# Designing a minibinder against diamine N-acetyltransferase

The binder covered a surface of diamine N-acetyltransferase made of loops and neighbouring strands, where aromatic side chains lay among polar and charged ones. The starting design was a helical minibinder of 90 residues.

Target sequence: MKTNIVQIQPVTRDNWEQALQISLHEYQTHRVPSVIEGLAYAYIKPWDEAFDPYVLELGGQVFGFFYLSYTPESADNYWIGGFQLDRAFQGQGMGKRALGAVIDFIKKEHPLCRVISLTVERDNVTAQRLYTAMSFISENKFNFNDEIIYRLQVN

Starting binder sequence: SEETEEEKEEKELSKEELKERIEELKEKALERAEEKGVEIDTDEAKRMYDSYVEFGSPSDQRSLHRKYGARGALTREEERQLSRLRDLLR

Structure prediction before any mutation:
């Protein structure tokens, strides 16, 4: 068993409570929708789009969460959201490992995807550095919510 | 599956016609919101929908939903159409 490989699983009856226990540093809590919000959007689908929540695991232990908001079979409408790692798992290159696993997962599950996108707050320099390190390109534009758009070309 | 007549027509549109089709999507969404009694600030609506149609970000979509309700958000069909129209404009 390889406990050092990041695994991605849909949120299920077996892991949802662990997902709810993901704990961020206090200064991070306003930067990302909560896990509960992500699960609520996945259940309700209030704007009629595909919205799939996932956990990230190491050795069967949930340590992170994200959701994918997307248009099935589109080339460029795939958005990583709610991306967060439990505070105990932050640092030591874990952000790169986690995001790399997420990107690989999306490419495998959605072979027509050519662009993966995300937004980040203007003052979140740490996250911006992570995205740049993972080859995301900033559009240097701000959306209505004053966030920067980053895009990664895949395939 | 087979390309629809709408999809075939879209490929023949000029850039100005493509932009007009995108404006029609915004208008349909706003009309649905008005039917539910939501007050519309036209300048704010323009800024919100322009941002969403340009970037497609979920945070903008959440803002549209919060402000105008589910009826003011684009439907799955409208999202697919918007995606096609954006691709043709590029």

At the start, binder helices 3 and 4 lay against the target's K141–N145 loop, helix 4 also reached target W47 and W79, and helix 5 ran past target D48, E49 and D76. All structures and effects on binding here are computed estimates, and none was measured. Each variant was built on the current lead, the best design up to that point, and compared with it. Numbered positions always belong to the binder.

## Helix 3 and the acidic edge

The first variant, F to D at position 55, was predicted to bind the target less readily. The phenylalanine had rested against target K141, N143 and I149. Aspartate kept I149 and formed salt bridges with target K141 and R151, but these apparently did not make up for the ring's broad contact.

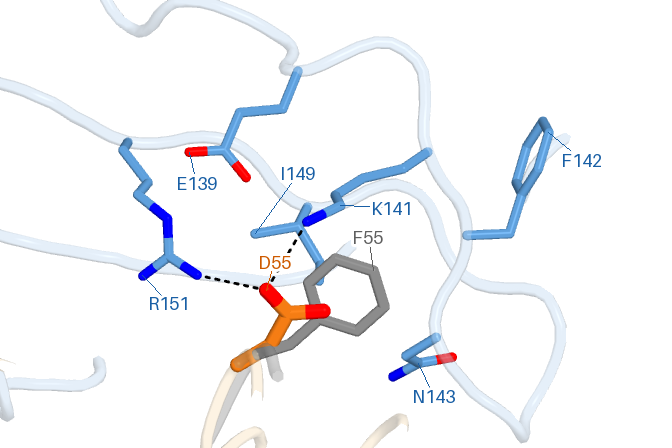
F to D at position 55 near target K141, N143, I149 and R151, with the old side chain gray, the new one orange and target residues blue. The close-ups each come from a single predicted structure, whose polar contacts are dashed; the description keeps to bonds found in a majority of the models.

In the model, D to E at position 43 with E to M at position 79 left the binder better at binding. Position 43 had no steady target contact in either form. Binder E79 had sat near target E49, and neutral methionine removed that like-charge pairing without making a lasting contact of its own. Less repulsion was a plausible cause, though neither replacement was tested alone. This variant became the current lead.

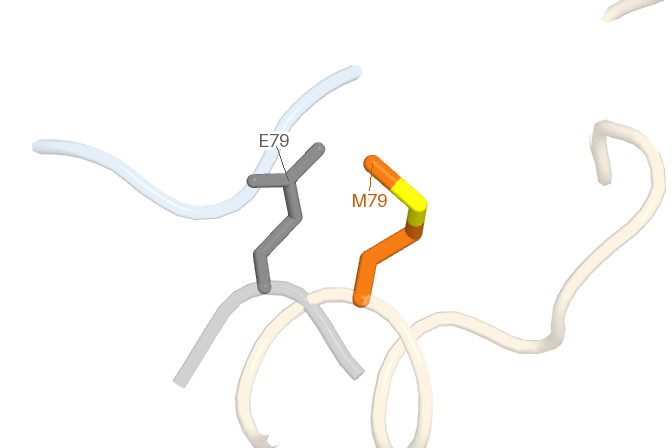
E to M at position 79, with the old binder laid onto the new pose and no target residue close enough to draw.

Swapped into the lead, S to W at position 51 and S to Y at position 63 impaired predicted binding. Binder S51 had hydrogen-bonded to the backbone of target F144, and binder S63 to target N145. Both aromatic side chains still touched F144, but those bonds were gone, suggesting that bulk was a poor substitute for a well-placed hydroxyl.

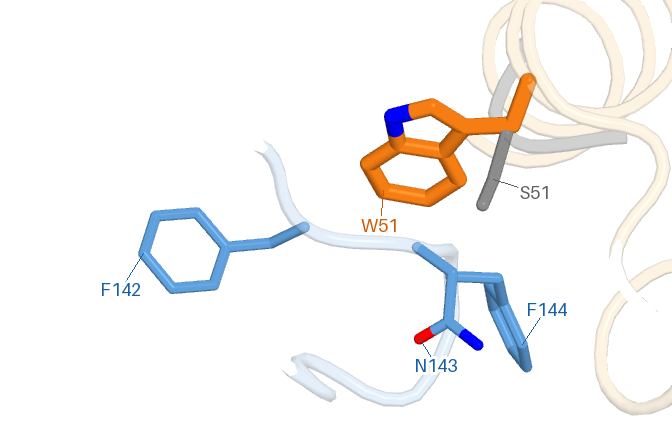
S to W at position 51, beside target F142, N143 and F144.

## Helix 4 and its approaches

S to L at position 57 was expected to weaken the complex greatly. The serine, in the loop before helix 4, had nestled against target W79 and hydrogen-bonded to target N143. With leucine, the model could not place the binder reliably. A larger side chain unable to make that bond probably did not fit.

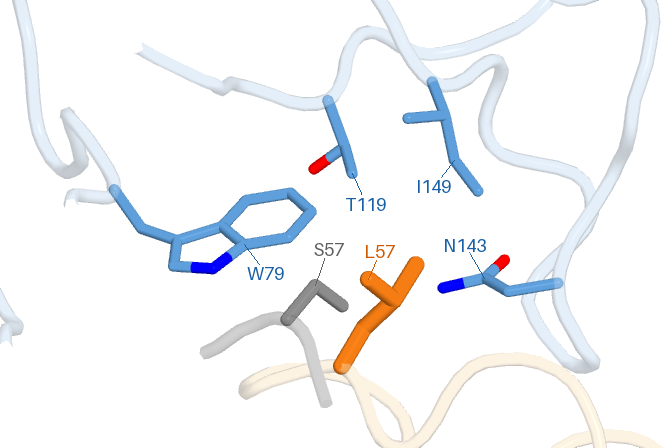
S to L at position 57, among target W79, T119, N143 and I149.

For H to Y at position 65, the model returned improved binding. Both rings lay against target P46, so the contacts did not explain the gain, although tyrosine offers a proline more aromatic surface. The replacement was carried into the lead.

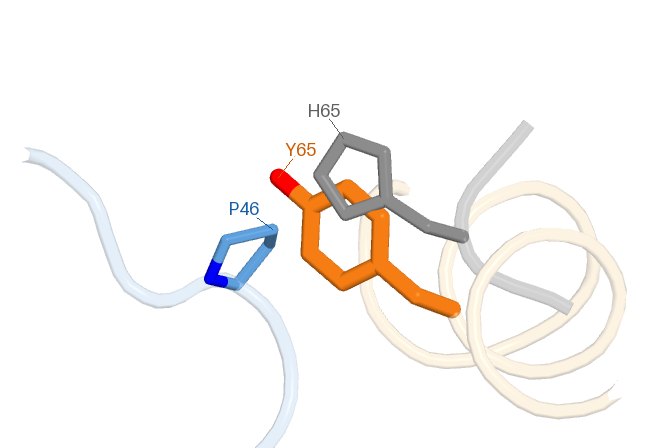
H to Y at position 65, next to target P46.

With F to E at position 55 and Q to K at position 61, the binder was predicted to bind less readily. Glutamate paired with target R151 and kept I149, but gave up the ring's contacts with target W79, K141 and N143. Lysine stayed against target W47 while losing the glutamine's hydrogen bond to target E49. Either loss could have mattered.

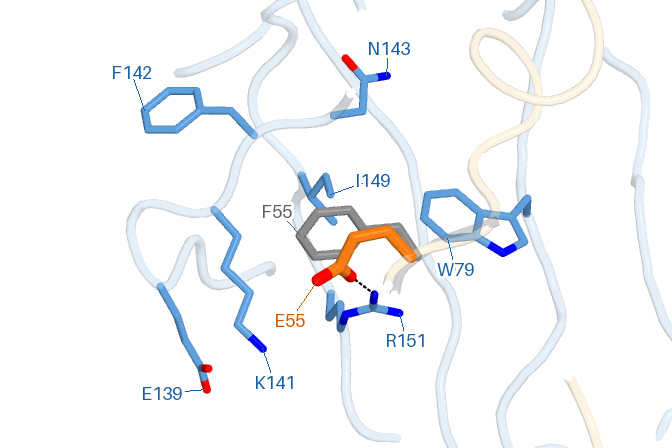
F to E at position 55, with target W79, K141, N143, I149 and R151.

R to F at position 47, in helix 3, appeared to leave modelled binding about the same. Arginine had leaned on target F144, and phenylalanine did likewise while also reaching target N143. Either side chain seemed able to cover that ring, and the lead kept its arginine.

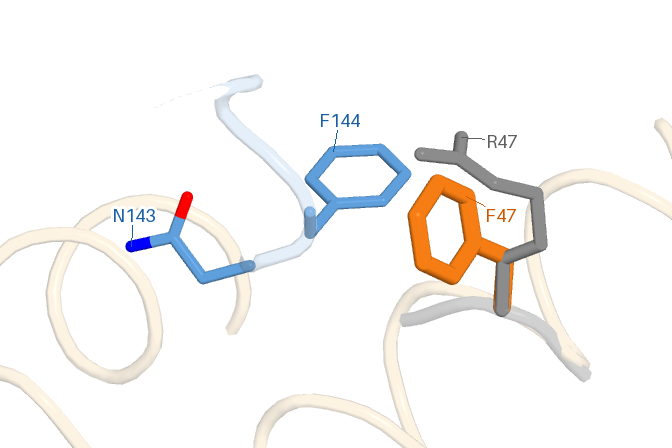
R to F at position 47, beside target N143 and F144.

Introduced together, Q to L at position 61 and S to R at position 63 reduced predicted binding. Leucine still touched target W47 and E49 but could not hydrogen-bond to E49 as glutamine had. Arginine retained the serine's contact with target F144 and its bond to N145, while binder S59 lost its backbone bond to that asparagine. The two replacements' effects could not be separated.

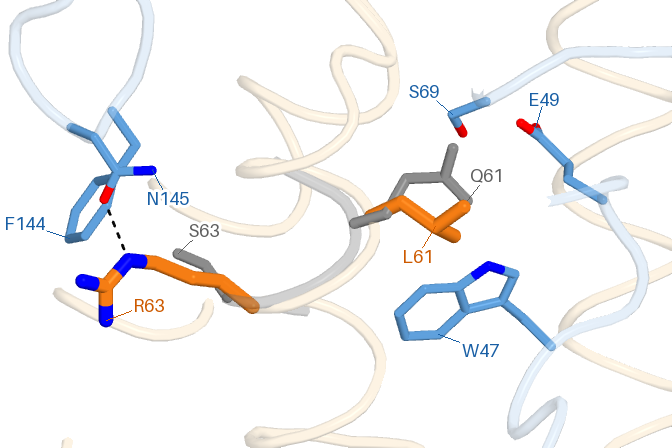
Q to L at position 61 and S to R at position 63, with target W47, E49, F144 and N145.

D to E at position 60 was expected to weaken the complex. Aspartate had touched target N143 and hydrogen-bonded to the backbone of target F144, whereas glutamate kept only the N143 contact. Since the charge was unchanged, the extra methylene probably moved the carboxylate out of register.

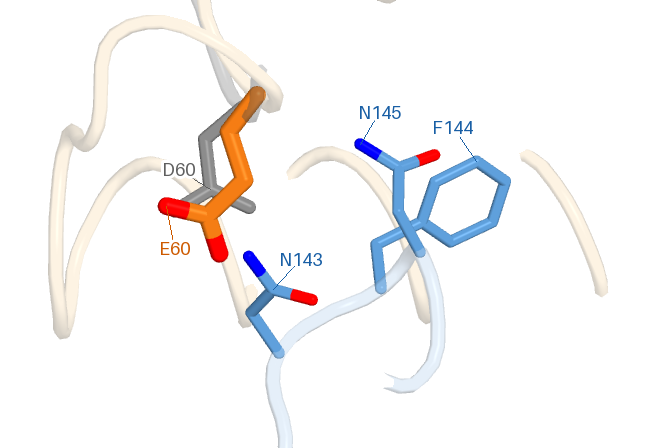
D to E at position 60, near target N143, F144 and N145.

The prediction for S to E at position 57 was severely impaired binding. Like serine, glutamate touched target W79 and hydrogen-bonded to N143, and it also reached target T119. Nearby, however, binder F55, P58 and S59 each lost an interaction. As with leucine, the site seemed short of room, even for a side chain that could make the bond.

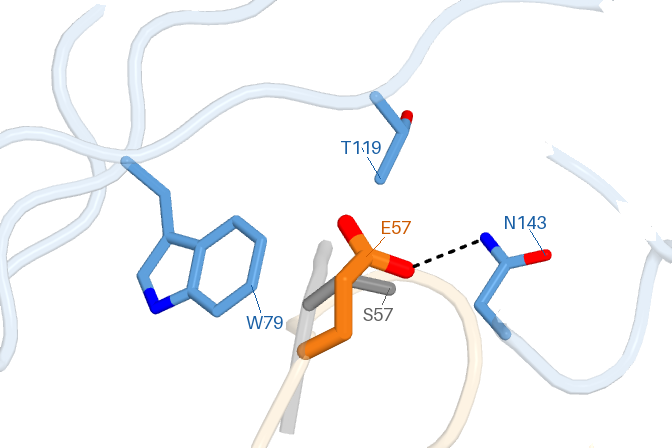
S to E at position 57, with target W79, T119 and N143.

## Helix 2, away from the contact surface

Carrying E to K at position 34, the binder was predicted to bind more readily. Neither residue had a steady contact with the target. Elsewhere, binder Y65 gained contact with target W47 and binder R76 bonded to the backbone of target E49, while binder R80 and R86 lost salt bridges to target D48 and E49, respectively. A more positive binder may have suited this acidic patch, but no direct contact explained the result. The variant became the current lead.

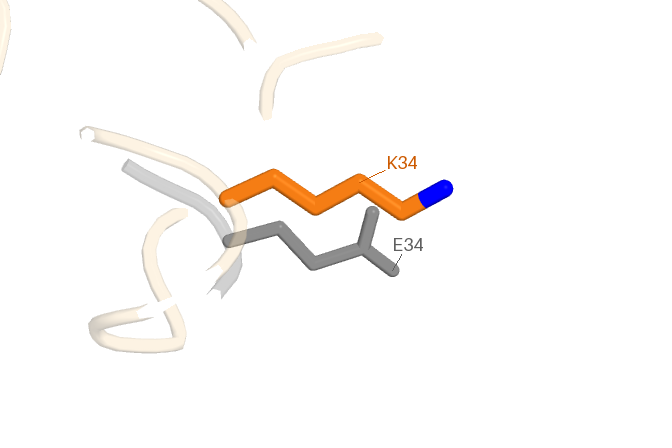
E to K at position 34, with the old binder laid onto the new pose and no target residue near enough to show.

## The surface around target W79

In the model, P to R at position 58 left the binder much worse at binding. Proline had sat against target W47 and W79 at the start of helix 4. Arginine left W47, formed a salt bridge with target D48 and hydrogen-bonded to target S69 and N77, while binder F55, S59 and S63 lost interactions. The compact, rigid proline probably seated the helix in a way that the new polar bonds could not.

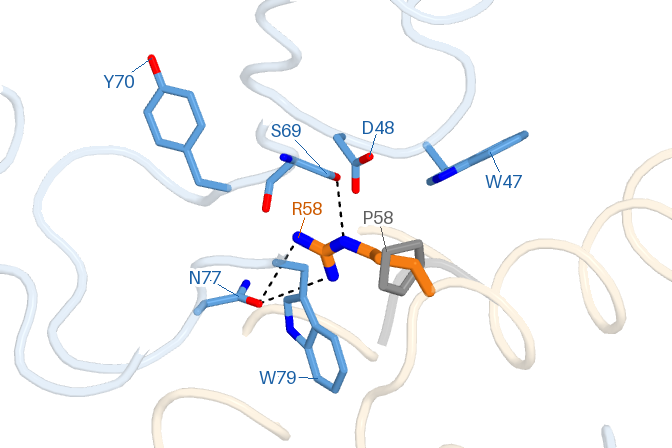
P to R at position 58, among target W47, D48, S69, N77 and W79.

Placed in the lead, E to A at position 54 and F to I at position 55 lowered predicted binding. Alanine lost the glutamate's salt bridge to target K141 and its backbone bond to target R151. Isoleucine kept target W79, N143 and I149 but no longer reached K141. Both replacements thus let go of that lysine, a possible reason for the decline.

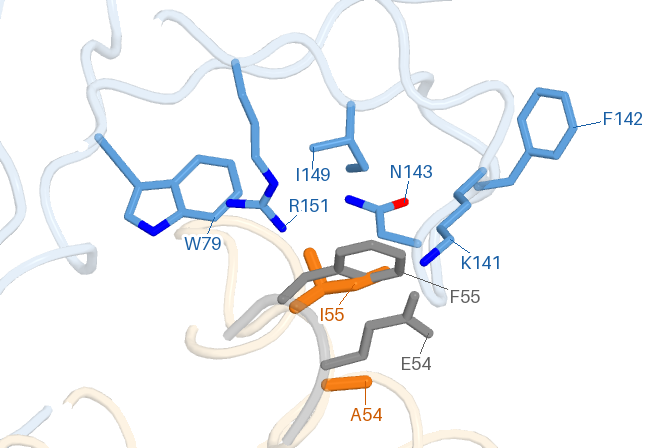
E to A at position 54 and F to I at position 55, with target W79, K141, N143, I149 and R151.

F to D at position 55 with S to V at position 57 was expected to weaken the complex sharply. Aspartate held only target I149 and a salt bridge to R151. Valine lost the serine's bond to target N143 and merely grazed target W47, E49 and W79 as the binder shifted. The aspartate alone had cost less in the starting design, so crowding at position 57 likely added to the damage.

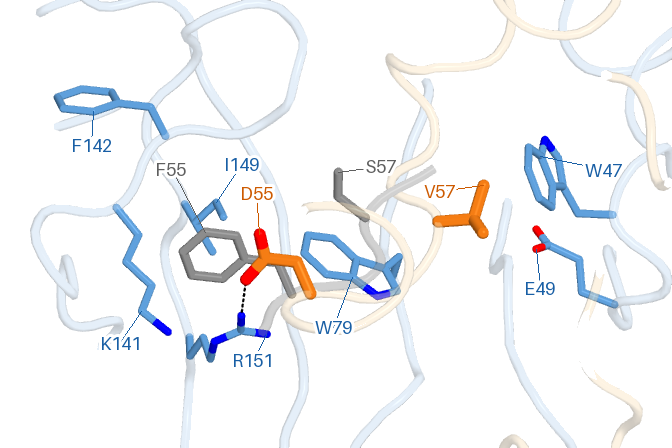
F to D at position 55 and S to V at position 57, with target W47, E49, W79, I149 and R151.

## Helix 5 and the start of helix 4

For S to Y at position 83, the model gave greatly impaired binding. Serine had hydrogen-bonded to the backbone of target A75 and D76 and to the D76 side chain. Tyrosine instead lay against target E49 and T71, bonding to T71, and binder R76 lost its hold on E49. The large ring may have pushed helix 5 out of place.

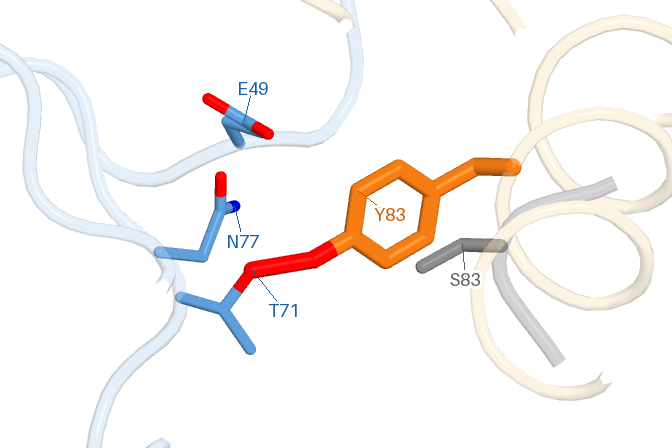
S to Y at position 83, with the old binder laid onto the new pose, near target E49, T71 and N77.

With R to Q at both positions 80 and 86, the binder was predicted to bind far less readily. Binder R80 had hydrogen-bonded to the backbone of target P72, and binder R86 had formed a salt bridge with target D76. Binder Q80 only brushed target D48, and Q86 made no lasting contact. Removing positive charge opposite an acidic surface was a likely cause.

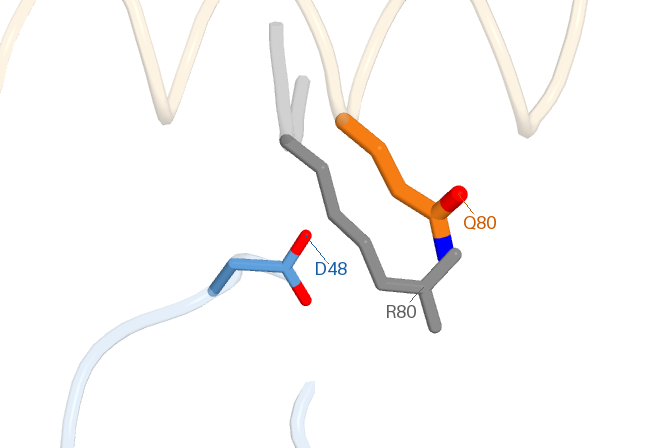
R to Q at position 80, with the old binder laid onto the new pose, beside target D48.

S to A at position 59 with R to E at position 80 left modelled binding much worse. The serine had hydrogen-bonded to target N143, N145 and E147, which alanine, lacking a hydroxyl, scarcely reached. Glutamate lost the arginine's bond to target P72, only skimmed target T71 and brought negative charge toward the acidic loops. Either replacement could have driven the drop.

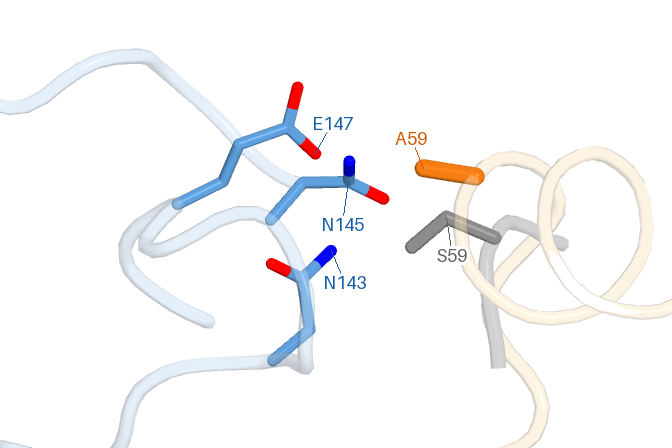
S to A at position 59, near target N143, N145 and E147.

## The resulting design

The best design overall carried E to K at position 34, D to E at position 43, H to Y at position 65 and E to M at position 79. It was predicted to bind far better than the start, with a confidently modelled interface.

Final binder sequence: SEETEEEKEEKELSKEELKERIEELKEKALERAKEKGVEIDTEEAKRMYDSYVEFGSPSDQRSLYRKYGARGALTREEMRQLSRLRDLLR

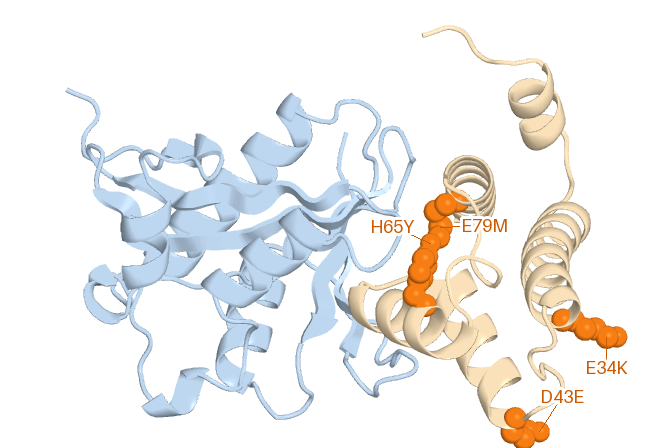
The whole final complex, with the target pale blue, the binder pale orange and side chains that differ from the start as orange spheres.

## What this target wants from a binder

The predictions favored a close-fitting centre: phenylalanine at position 55 across target W79, K141, N143 and I149, serine at position 57, proline at position 58 against the target's tryptophans, and the short aspartate at position 60. Evidence from paired replacements also supported serines at positions 51, 59 and 63 along target N143–E147, glutamate at position 54 facing target K141, and glutamine at position 61 facing target E49.

Toward the edges, the predictions favored tyrosine at position 65 by target P46 and W47, and accepted arginine or phenylalanine at position 47. Opposite target D48, E49 and D76, they favored a small serine at position 83 and, on paired evidence, a neutral residue at position 79 and arginines at positions 80 and 86. Lysine at position 34 helped without touching the target.

The changes to avoid, by these predictions, were enlarging the interface serines, putting acids on helix 5 opposite the target's acidic loops, and trading a snug ring for a new salt bridge.